The target is the FZ domain of human Smoothened, the extracellular cysteine-rich domain of a receptor in the Hedgehog signalling pathway. The site considered here is formed mainly by two helical stretches and nearby loops, and it mixes nonpolar side chains with polar and charged ones.

Target sequence: GRAAPCEPLRYNVCLGSVLPYGATSTLLAGDSDSQEEAHGKLVLWSGLRNAPRCWAVIQPLLCAVYMPKCENDRVELPSRTLCQATRGPCAIVERERGWPDFLRCTPDRFPEGCTNE

The binder is a nanobody, with three variable loops (CDR1, CDR2 and CDR3) on a supporting framework.

Starting sequence: EVQLVESGGGLVQPGGSLTLSCAASGSISSLDPMAWYRQAPGKKRELVAGITSGGEAHYADSVKGRFTISRDNAKNSVYLQMNSLRAEDTAVYYCAVQPFPEFPPDHWGQGTLVTVSS

Backbone model:
């Protein structure tokens, strides 16, 4: 994990799924300064429901970035495998605008190997 | 080229209602979310509500329960119904086309002033 102060979840559902943990951080969510800001951006990503192959695979990545598990002041990082799995089905994102930097599948943001997702 | 034209702003008393409209013309991706932002004097522009082409909406906490965003895809129009208006809702309201939430909107309207005052 990466060190950051954990804060209690203000939103316990991510894109229709109830989260099995009680604390999170905005550390991984670009320049979002609050859970409200991060959640608002996350909701707008659901425009990808109109690209259902992308939507099906991107939801775990978005949830792990915008509403990650945080425990003992450490944020759980999503895996690079999870990140890379979205690139093909979500090619429309790259073609329309490109990926935001914090969603590019770089080693520092998305470690290789065994993770809890 | 995309153009956005807002209408419906004006002076209203506290507790009153207004409906803002925004008509978009030109080439807009069918995947593009549309949004209302507002900017009060001395404050930075903030998202008020956003809506996807499929009708999924998000609201700032300060307006939730009072404002409703809706969209007519056939007319490329988005609407903001504002009820129970308060003095703190006074702002210039902007319509925007924002393909993805992590990038600035591609297009802004010129804005419509809403003043909530007795």

Residues are numbered sequentially along each chain, not by an antibody numbering scheme. Each mutant is made from the best design so far and compared with it. All structures and binding effects are computed, and experiments would be needed to confirm them.

The first mutant combines P99L and E102S in CDR3, exchanging a rigid proline for leucine and an acidic side chain for a small polar one. Neither original residue has assignable contacts, because the starting design cannot be placed reliably on the target. The mutant ranks just as poorly, and its position is equally uncertain. The starting design is retained.

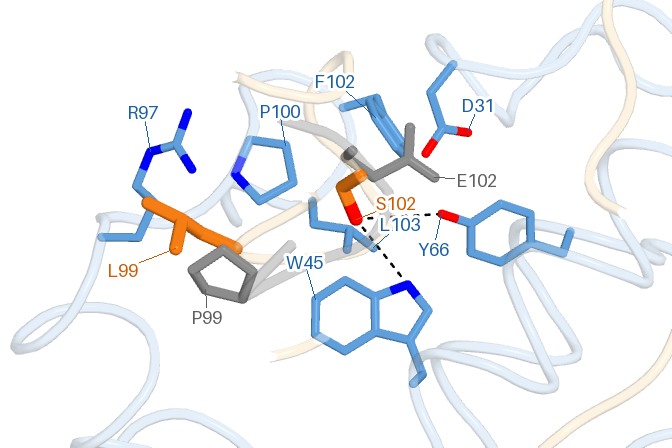
P99L and E102S are shown with old side chains in gray, new ones in orange, and target residues, including W45, Y66, R97 and P100, in blue. Dashes in these pictures mark polar contacts in a single prediction; a bond that most other predictions lack is treated as absent in the text.

P104W replaces another CDR3 proline, also without a known partner, with a large aromatic residue. Computed binding stays at the same poor level. No dependable arrangement of the two proteins emerges, and the tryptophan is not kept.

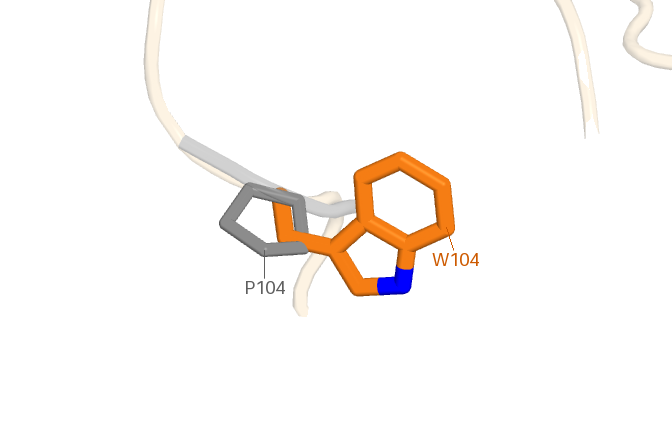
The P104W substitution is shown, with no target residue near enough to be drawn.

F100K puts a flexible, positively charged lysine in place of a CDR3 phenylalanine whose contacts are undefined. This mutant scores neither above nor below the starting design. Since neither has a trustworthy placement, the tie says little about the value of the phenylalanine, which stays.

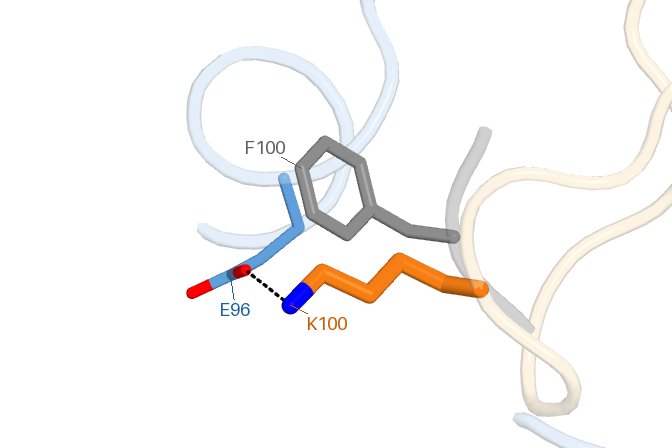
F100K is shown with target E96, the old binder superimposed on the new pose.

The next mutant pairs S53P, which restricts the CDR2 backbone, with E102S in CDR3. What the old residues touch is again unknown. The ranking is as low as before, the complex remains ill defined, and both substitutions are dropped.

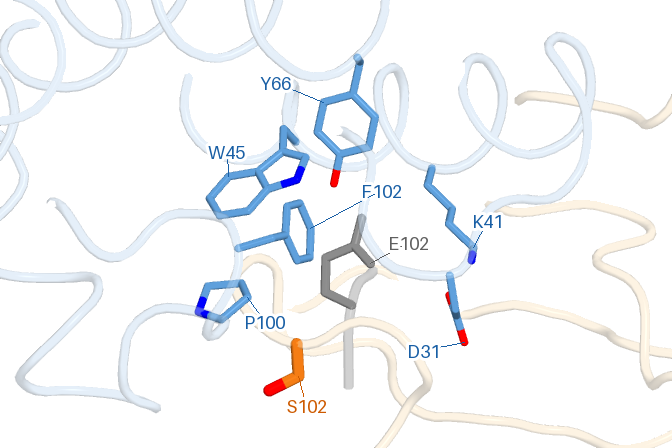
E102S is shown among target residues including K41, W45, Y66 and F102.

P101F exchanges a CDR3 proline of uncertain contacts for phenylalanine. Predicted binding is no better and no worse. As at binder position 104, an added aromatic ring is not enough to settle the nanobody on the target, so the starting design remains the best design so far.

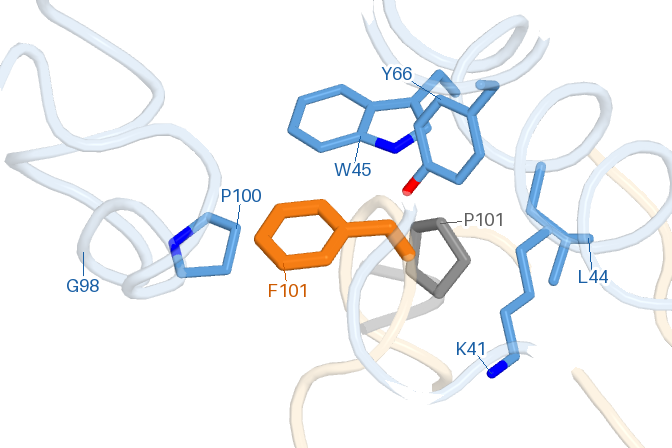
P101F is shown with target residues including K41, L44, W45 and P100.

G54T and E56D alter CDR2, giving a glycine position a small branched side chain and shortening an acidic residue by one methylene group. Neither old residue has an established partner. The mutant ranks better, and the nanobody now takes up a well-defined position. Binder T54 rests against target N50, while binder D56 lies against target S46 and forms a salt bridge with target R49. These contacts plausibly anchor CDR2 to the helix, although the effects of the two substitutions cannot be separated. Both are carried forward.

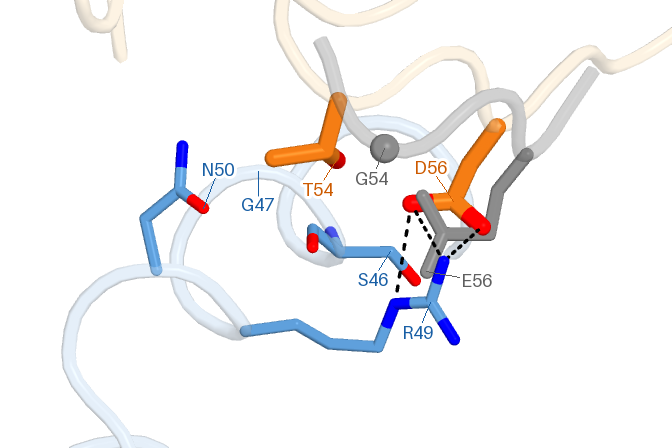
G54T and E56D are shown with target S46, G47, R49 and N50.

P99D introduces aspartate in CDR3, where the proline lies against target R97. Computed binding goes up, and the substitution is kept. The aspartate itself makes no consistent contact, but the nanobody shifts. Binder F103 now meets target R97, while in CDR1, S29 and L31 lose their contacts with target E96, and D32 loses its salt bridge to target R97. The benefit may therefore be indirect, with removal of the proline allowing the loop to sit differently.

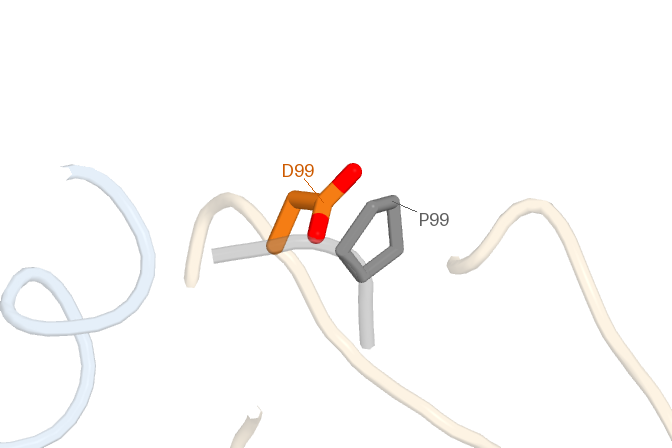
P99D is shown with the old binder superimposed on the new pose and no target residue near enough to be drawn.

P101S and E102L change adjacent CDR3 residues. The proline contacts target K41, L44 and W45, and the glutamate lies against target K41, P100 and F102 while hydrogen bonding to target Y66. The mutant is predicted to bind far worse and can no longer be placed reliably. Loss of the proline's rigid, nonpolar ring is one possible cause, but this comparison alone cannot assign the blame. The pair is discarded.

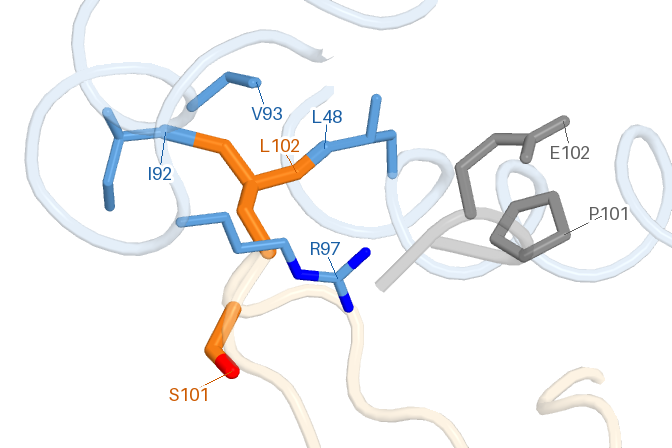
P101S and E102L are shown with target L48, I92, V93 and R97, the old binder superimposed on the new pose.

E102S, now made alone, shortens the side chain that reaches target K41, Y66, P100 and F102. The modelled interface deteriorates. Serine finds no lasting partner, and as the nanobody shifts, binder P101 leaves target K41 and L44 and binder F100 leaves target R97. New contacts, including salt bridges from binder D32 to target R97 and binder K44 to target D33, do not compensate. Serine is probably too small to fill this part of the interface, and the glutamate is retained.

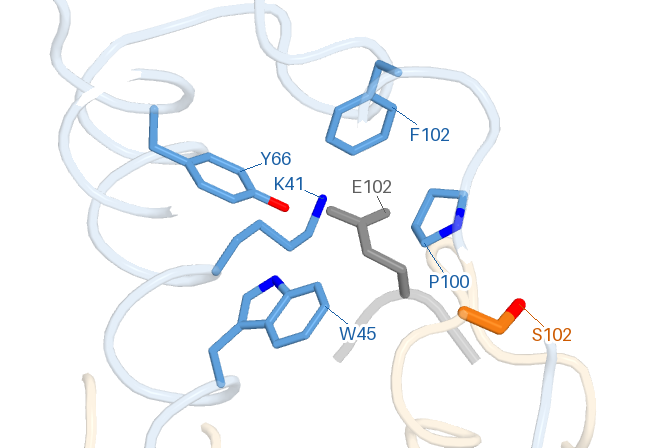
E102S is shown with target K41, W45, Y66, P100 and F102.

Another mutant combines D32H in CDR1 with F103W in CDR3. In the best design so far, the aspartate has no persistent contact, whereas the phenylalanine lies along target R97, G98, W99 and P100. Computed binding goes down sharply, leaving no credible placement. The larger ring may fit poorly, or losing a negative charge may disfavor the approach to target R97. The two explanations cannot be told apart, and neither substitution is kept.

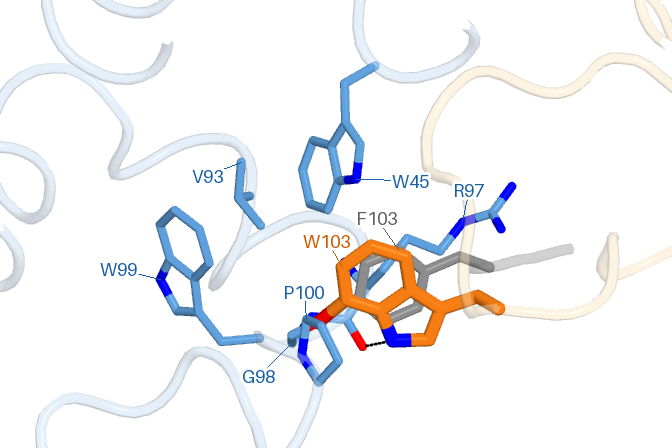
F103W is shown with target residues including W45, V93, R97 and W99.

E102L is next paired with P104E. The old glutamate contacts target K41, Y66, P100 and F102, and the proline only grazes target R97. This mutant scores far above the best design so far and takes its place. Binder L102 sits against target P100 and makes a backbone hydrogen bond with target K41, while binder E104 has no regular partner. Elsewhere, binder L31 regains target E96, binder D32 recovers its salt bridge to target R97, and binder D99 meets the same arginine, although binder F100 and P101 give up some contacts.

Leucine plausibly supplies the bulk that serine lacks, and replacing the proline may let CDR3 rearrange, but neither substitution can take sole credit. The hydrogen bond to target Y66 appears dispensable. Because leucine is accepted here, P101S becomes the likelier cause of the earlier loss with P101S and E102L.

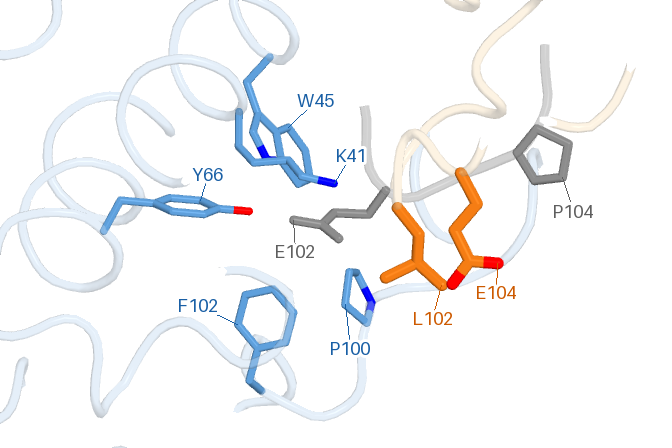
E102L and P104E are shown with target K41, W45, Y66, P100 and F102.

D56L places a nonpolar side chain of similar shape where the CDR2 aspartate hydrogen bonds to target S46 and forms a salt bridge with target R49. The mutant ranks far worse, and its position on the target becomes uncertain. Leucine can make neither polar interaction, which suggests that they help hold the nanobody in place. The aspartate stays.

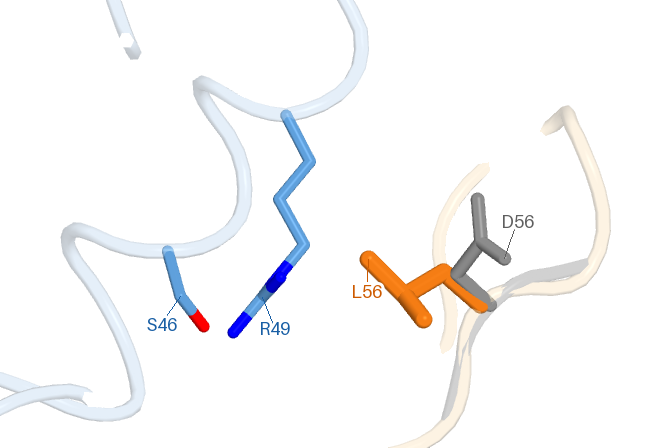
D56L is shown with target S46 and R49, the old binder superimposed on the new pose.

T54Y enlarges a CDR2 residue that, in the best design so far, lies against target R49 and hydrogen bonds to it through both backbone and side chain. Computed binding probably goes down, though the result is not clear-cut. The tyrosine touches target R49 and N50. In the binder framework, D61 gains a salt bridge to target R10, but K64 brings its positive charge near that same arginine, and binder L102 loses its backbone hydrogen bond to target K41. The bulky ring may cost the local hydrogen bonds and disturb the wider fit, so threonine is retained.

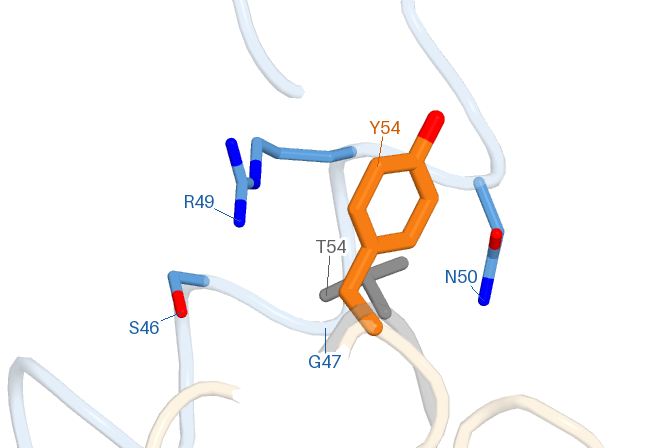
T54Y is shown with target S46, G47, R49 and N50.

D99Q substitutes a neutral amide for the CDR3 aspartate, which now contacts target R97 and forms a salt bridge with it. The ranking is essentially unchanged. Glutamine still lies against the arginine, and binder D61 gains a salt bridge to target R10, while binder L31 and S53 lose contacts with target L48 and N50, respectively. A charge at binder position 99 thus seems unnecessary, consistent with the idea that P99D helps by removing proline. With no gain from the change, the aspartate is carried forward.

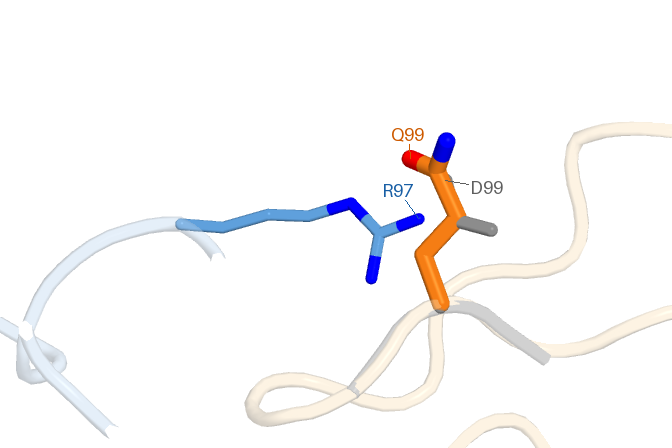
D99Q is shown with target R97.

Q98L makes a CDR3 position nonpolar where the glutamine just brushes target L44. The modelled interface improves slightly, and the substitution is kept. Leucine also makes only marginal contact with target L44. Binder T54 gains a hydrogen bond to the backbone of target S46 and a contact with target G47, and binder D56 trades its hydrogen bond to target S46 for simple packing. Binder P101 loses touch with target V93, and binder L102 loses its backbone hydrogen bond to target K41. A nonpolar neighbor may suit target L44, but these mixed changes do not clearly explain the small gain.

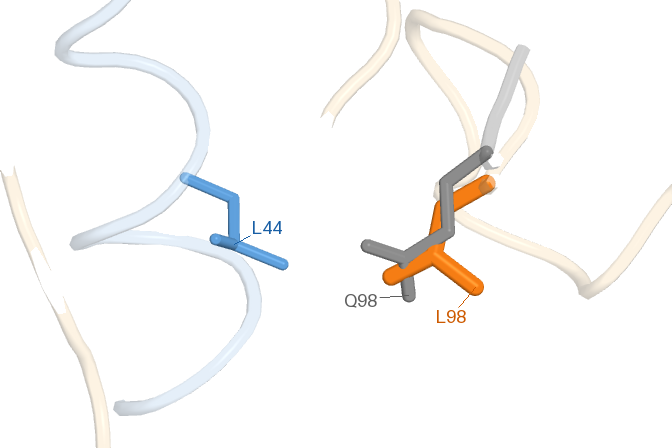
Q98L is shown with target L44.

The best design overall carries G54T, E56D, Q98L, P99D, E102L and P104E. It is predicted to bind far better than the starting design, and its interface is modelled with confidence.

Final sequence: EVQLVESGGGLVQPGGSLTLSCAASGSISSLDPMAWYRQAPGKKRELVAGITSTGDAHYADSVKGRFTISRDNAKNSVYLQMNSLRAEDTAVYYCAVLDFPLFEPDHWGQGTLVTVSS

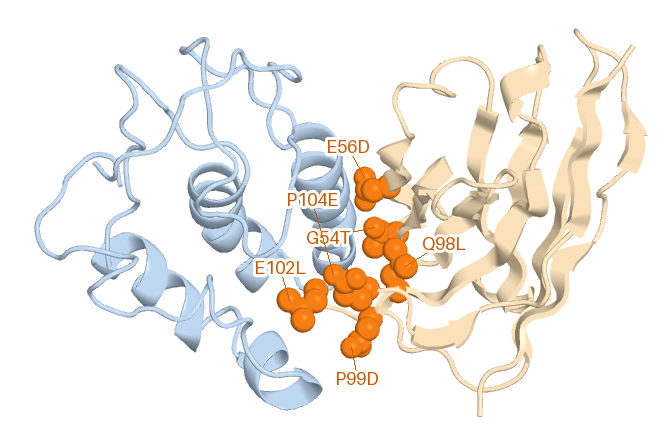
The whole final complex is shown with the target in pale blue, the binder in pale orange, and side chains that differ from the start as orange spheres.

Against this target, the predictions favor a nonpolar CDR3 patch flanked by polar anchors. Binder F100 covers target W45, L48 and V93, and binder P101 meets target W45, R97 and P100. Binder L102 rests on target P100, and binder F103 lies against target K41, L44 and W45. Binder P33, T52 and H58 extend the contact along the helix bearing target L44, although these positions are not varied here.

On one flank, the models favor a short acidic side chain at binder position 56 to pair with target R49, and probably a small hydrogen-bonding residue at position 54. On the other, binder D32 and D99 pair with target R97, though neutral glutamine serves about as well at position 99. Framework D61 adds polar contacts with target R10 and Y11. The better-ranked designs also lack proline at binder positions 99 and 104 while keeping it at 101, and leucine is slightly preferred to glutamine at 98.

The predictions argue against a nonpolar residue at binder position 56, a side chain as small as serine at 102, and probably a bulky aromatic at 54. They also call for caution with P101S, D32H and F103W, each of which appears only in a double mutant that ranks far worse.